The target was a putative acyl carrier protein from Mycobacteriales: METLSPQFDARIRSVLDKLGKMPVAASDIDSASDLYDSGLTSHSSVNVMIGLEDEFDIEFPDSMLQKSTFASIDAISAAVSQLAG

The starting binder was a nanobody: EVQLVESGGGLVQPGGSLRLSCAASRFDIEDSWMYWVRQAPGKGLEWVSEIEPYNGDTKYPDSVKGRFTISRDNAKNTLYLQMNSLRPEDTAVYYCAALQIVYIGGGEDFYIYRGQGTLVTVSS

The site was mostly helical. On the target, the hydrophobic V46, M49 and I50 lay among the polar S42, H43 and S45 and the acidic E53 and D54, with Y36 and the stretch from L65 to K67 also taking part. The nanobody met this surface with its three binding loops (CDR1, CDR2 and CDR3) and part of its framework. Residues are numbered sequentially along each chain, not by an antibody scheme.

All structures here were computer models, and every effect on binding was predicted from them, not measured. Each step was compared with the baseline, the best design up to that point.

The first step was I101→V in CDR3, where the isoleucine only grazed the target's S42. Affinity was expected to stay about the same, so the starting design remained the baseline. Valine made no consistent contact, suggesting that the extra carbon had contributed little.

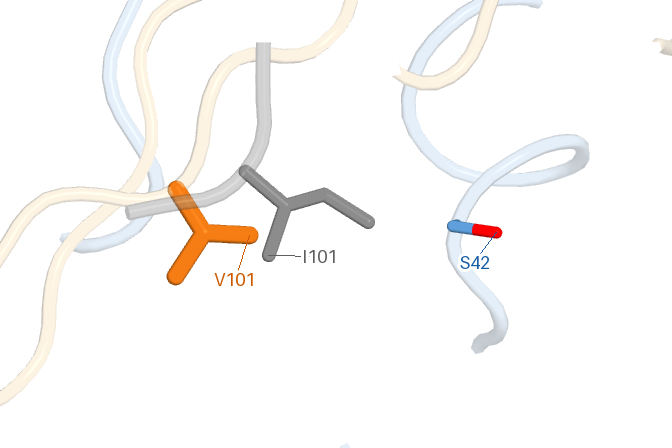
I101→V beside the target's S42, with the old side chain in gray, the new one in orange and the target in blue. Only one of the repeated predictions is pictured each time, with dashes for its possible hydrogen bonds; the text follows the consensus of the predictions, so the two can differ.

Next, Y35→I in CDR1 was paired with F110→P in CDR3. Y35 had hydrogen-bonded to the target's H43 and rested against H43 and V46. F110 had nestled among the target's Y36, S42, S45, Q66 and K67, with a backbone hydrogen bond to K67. The pair was expected to reduce affinity and was dropped. The variant could not be placed reliably on the target. Losing two aromatic rings, or stiffening the loop with proline, might have been responsible, but neither substitution could be singled out.

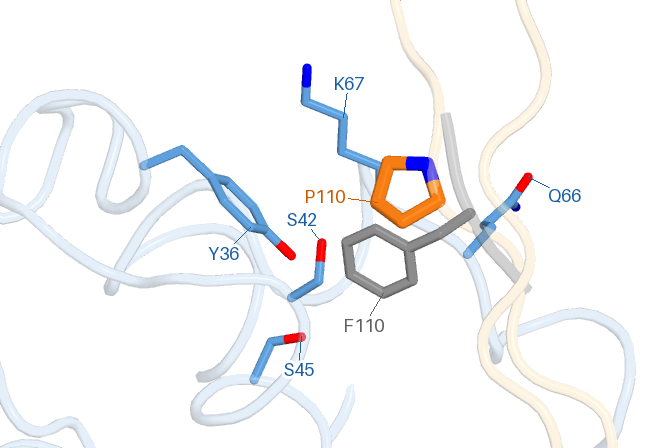
F110→P with the target's Y36, S42, S45, Q66 and K67.

I112→S changed a CDR3 residue that lay against the target's V46, M49 and L65 and shared a backbone hydrogen bond with L65. Expected affinity fell. The model gave no dependable binding geometry, though a small polar serine seemed a poor cover for three hydrophobic side chains.

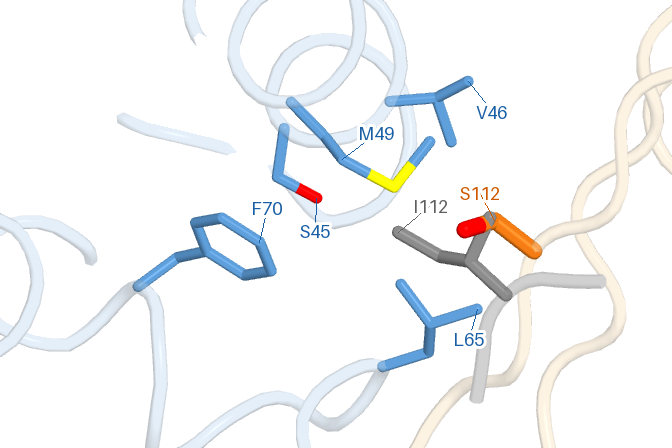
I112→S near the target's V46, M49 and L65.

Y35→Q and F110→L together replaced the binder's ring at the target's H43 and V46 and its ring beside Y36 and K67. This combination was expected to reduce affinity. Its contacts were uncertain. Glutamine can hydrogen-bond and leucine is hydrophobic, but perhaps one or both lacked the broad, flat surface needed.

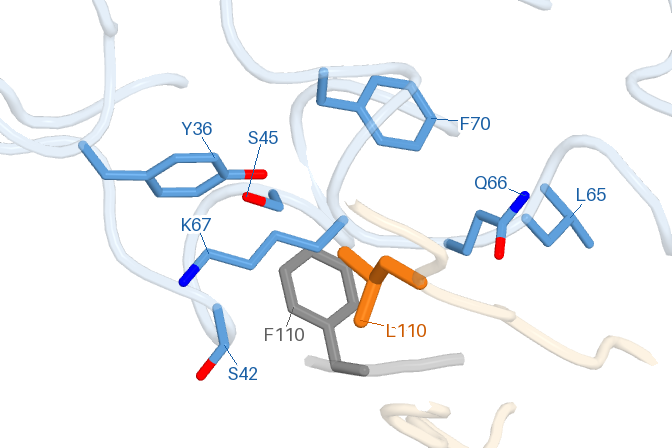
F110→L, laid onto the earlier design's pose, among target residues including Y36, S42 and K67.

In CDR3, Y111→N removed a tyrosine that leaned on the target's Q66. No real change in affinity was expected, and the baseline stood. Asparagine found no lasting contact. Nearby, the binder's E108 gained a hydrogen bond to the target's S42 while F110 lost its backbone bond to K67, so gains and losses may have cancelled.

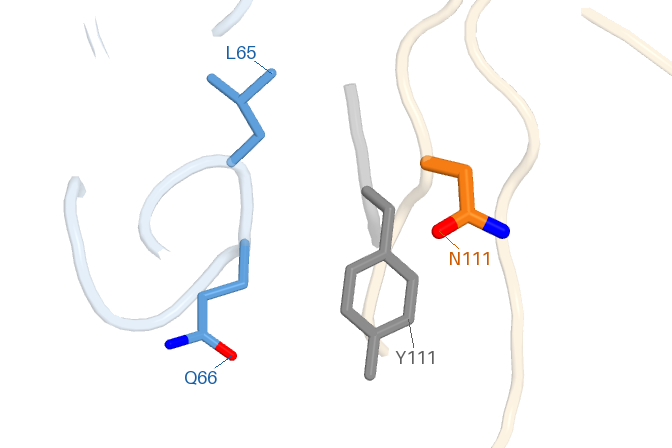
Y111→N beside the target's L65 and Q66.

The CDR2 substitution E50→N replaced a glutamate hydrogen-bonded to the target's H43. It left expected affinity essentially unchanged and was not adopted. Asparagine made the same bond, and the binder's L99 picked up contact with H43. The histidine apparently did not require a charged partner.

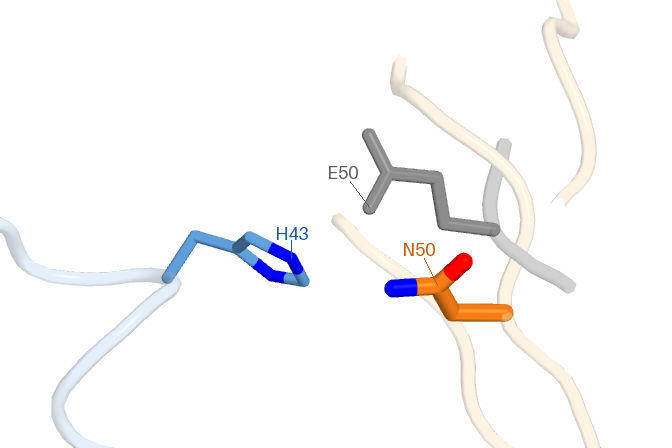
E50→N next to the target's H43.

L99→E put a charge in CDR3 where leucine had pressed against the target's S42 and V46. Affinity was expected to hold roughly level, and leucine stayed. With no trustworthy placement of the variant, the contacts could not explain this tolerance.

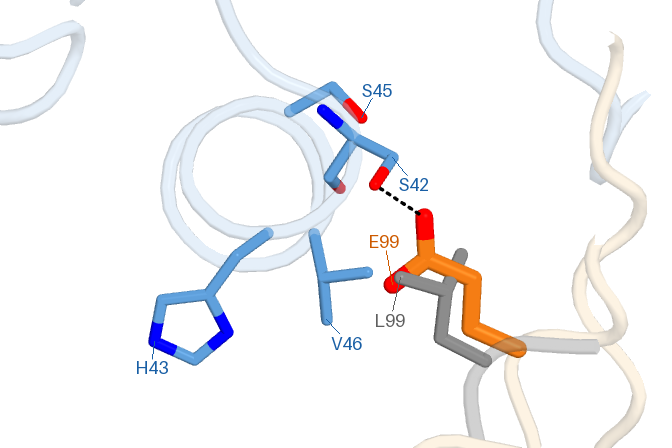
L99→E with the target's S42, H43, S45 and V46.

I112→G stripped away the binder side chain that covered the target's V46, M49 and L65. A reduction in affinity was expected. No clear binding arrangement emerged, but glycine and serine together suggested that this position needed hydrophobic bulk as well as a backbone able to hydrogen-bond.

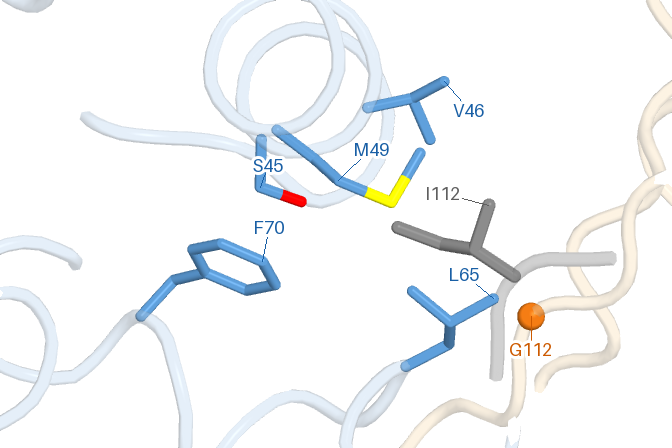
I112→G near the target's V46, M49 and L65.

The following step combined Q100→I and Y111→N in CDR3. The glutamine had no regular partner on the target, while the tyrosine touched Q66. Together they were expected to enhance affinity, and both entered the baseline. I100 also made no stable contact, and N111 only brushed the target's L65 and Q66. Since Y111→N alone had been neutral, the gain probably involved I100, by itself or with N111. An effect on loop shape was possible, but the contacts offered no explanation.

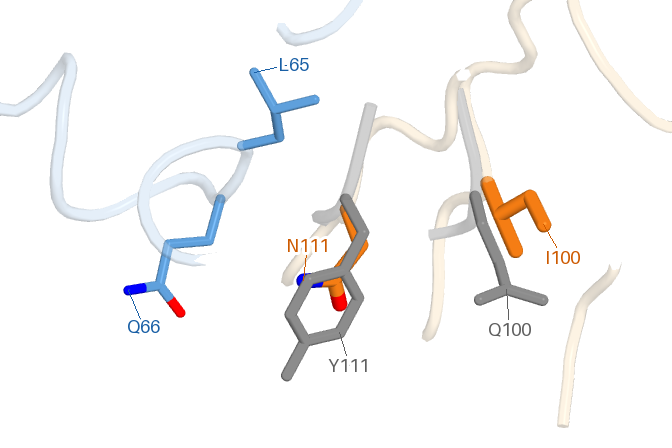
Q100→I and Y111→N, shown with the target's L65 and Q66.

On this baseline, F110→L was tried alone. The binder's phenylalanine sat against the target's Y36, S42, S45 and K67, its backbone bonded to K67. The substitution was expected to reduce affinity sharply. Leucine's contacts could not be assigned, but hydrophobic character alone appeared insufficient, pointing to the size and flatness of the ring.

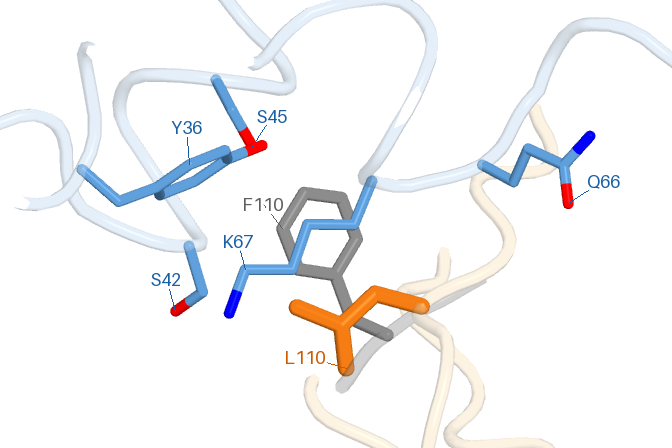
F110→L among the target's Y36, S42, S45, Q66 and K67.

E50→N and F110→E then altered both a hydrogen-bond partner of the target's H43 and the ring beside its Y36. Expected affinity dropped steeply, and the model settled on no reliable complex. Because E50→N had been harmless on the earlier baseline, the likelier cause was putting a carboxylate, which is costly to bury, in place of the ring.

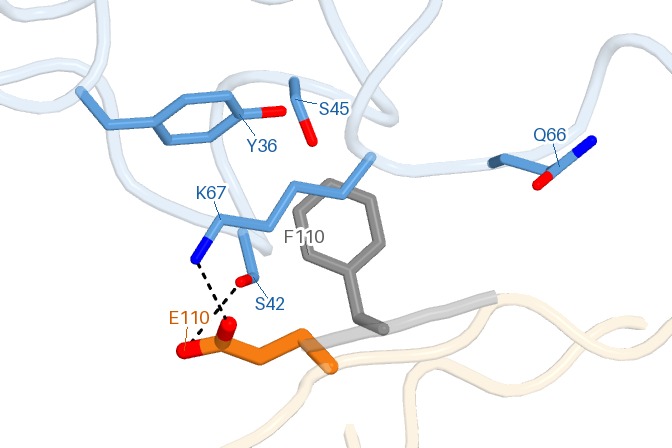
F110→E among the target's Y36, S42, S45, Q66 and K67.

In CDR1, W33→H exchanged a tryptophan that rested on the target's H43. This was expected to reduce affinity. The new histidine hardly reached H43, although the framework's L45 gained contact with the target's I50. The smaller ring probably gave up useful packing surface.

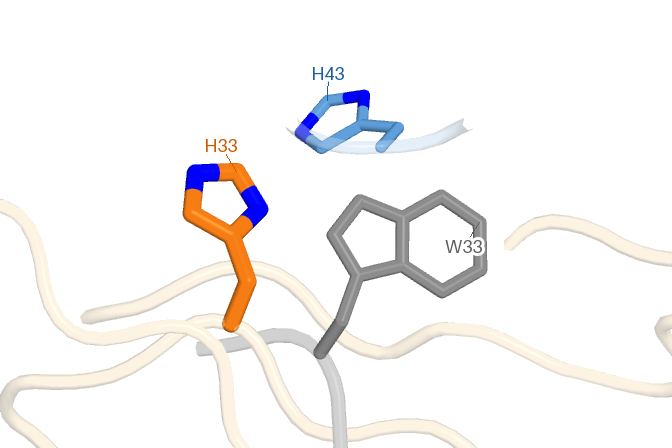
W33→H beside the target's H43.

F110→Y added a hydroxyl to the binder's ring among the target's Y36, S42, S45 and K67. Lower affinity was expected, so phenylalanine stayed. Tyrosine hydrogen-bonded to Y36 and S45 and still lay against Y36, S42 and K67. Keeping the ring may explain why the loss was smaller than with leucine, while the new bonds perhaps failed to repay the cost of taking the hydroxyl out of water.

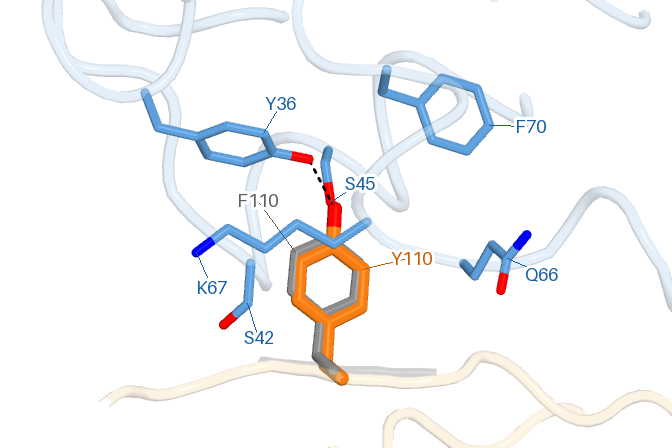
F110→Y with target residues including Y36, S42, S45 and K67.

L99→W enlarged the CDR3 leucine that now touched the target's S42, H43 and V46. A large reduction in affinity was expected. The variant had no convincing placement. Given that glutamate had been tolerated earlier, crowding by the bulky double ring was a plausible cause.

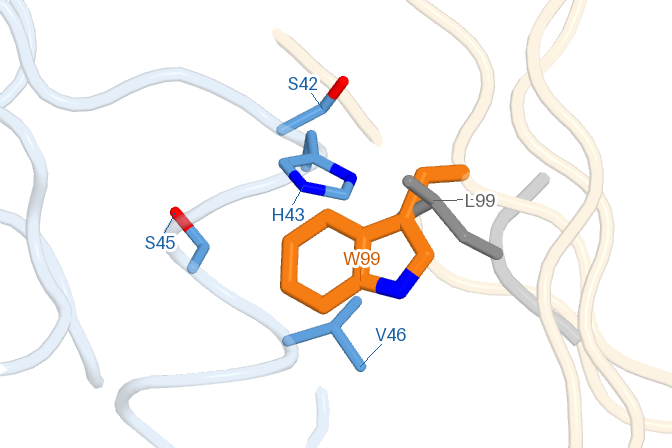
L99→W with the target's S42, H43, S45 and V46.

N111→E introduced an acid where the binder's asparagine skimmed the target's L65 and Q66. It was expected to reduce affinity. Glutamate kept only a faint touch on L65, a small difference that did not clearly account for the result.

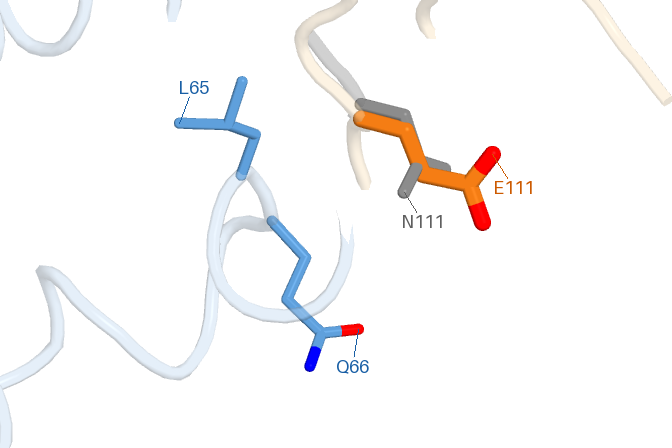
N111→E beside the target's L65 and Q66.

N111→I placed a branched hydrophobic side chain at the same lightly contacting position. Expected affinity declined here too, and asparagine was retained. Isoleucine likewise just grazed the target's L65. With two such different replacements faring alike, local loop geometry or the light contact with Q66 may have mattered.

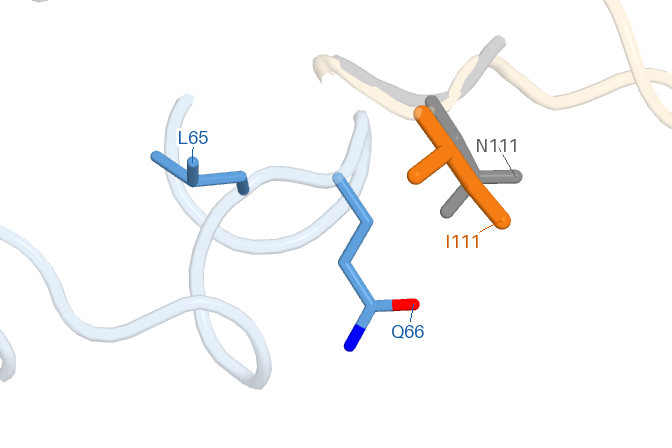
N111→I beside the target's L65 and Q66.

I101→V was then revisited, with the binder's isoleucine still in marginal contact with the target's S42. This time it was expected to enhance affinity, and it joined the baseline. Valine touched S42 just as lightly, so the contacts did not explain the gain. The neighboring I100, or N111, may have changed what suited the loop.

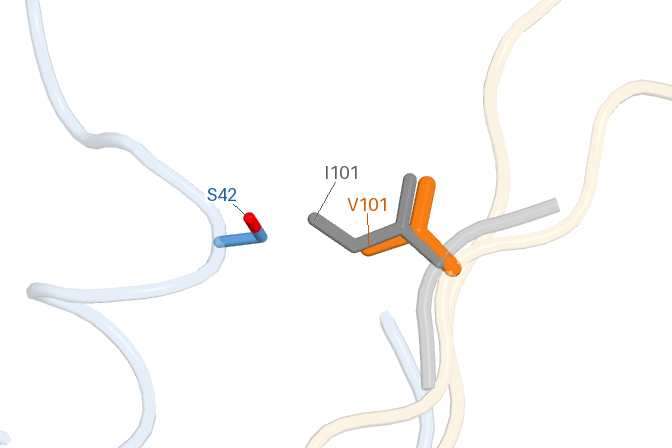
I101→V near the target's S42.

With V101 in place, E50→N again replaced the CDR2 glutamate bonded to the target's H43. Enhanced affinity was expected, and the substitution was kept. Asparagine now made only slight contact with H43. Shedding a partly buried charge might have outweighed the lost bond, though the earlier neutral result suggested that any benefit depended on the surrounding sequence.

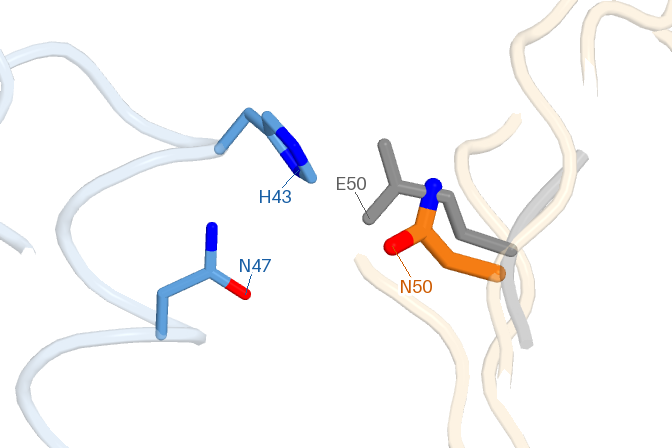
E50→N with the target's H43 and N47.

The best design of the series carried E50→N, Q100→I, I101→V and Y111→N, which together were expected to enhance affinity greatly over the start. Its interface was modelled with confidence, and its sequence was: EVQLVESGGGLVQPGGSLRLSCAASRFDIEDSWMYWVRQAPGKGLEWVSNIEPYNGDTKYPDSVKGRFTISRDNAKNTLYLQMNSLRPEDTAVYYCAALIVVYIGGGEDFNIYRGQGTLVTVSS

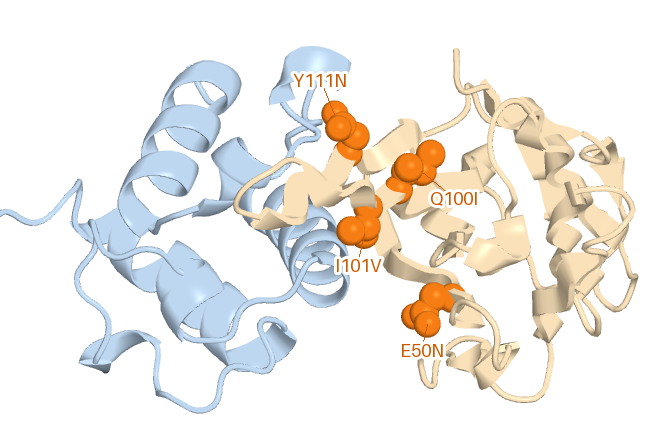
The whole final complex, with the target in pale blue, the binder in pale orange and the side chains that differ from the start as orange spheres.

For this target, the predictions favored a binder anchored by CDR3. They preferred phenylalanine at 110 against the target's Y36, S42, S45 and K67, hydrophobic bulk at 112 over V46 and M49, and a medium-sized residue such as leucine at 99. Backbone hydrogen bonds to the target's L65 and K67 accompanied that packing. In CDR1, the aromatic W33 and Y35 met the target's H43, although Y35 was never changed alone. The framework added V37 against the target's I50, with L45 and a salt bridge from R114 at E53, none of them tested by substitution.

Around that core, the predictions favored asparagine at binder positions 50 and 111, isoleucine at 100 and valine at 101. These made little direct contact and are best treated as a set. The changes to avoid were shrinking W33 or I112, putting tryptophan at 99, placing glutamate or isoleucine at 111, and replacing F110, even with tyrosine.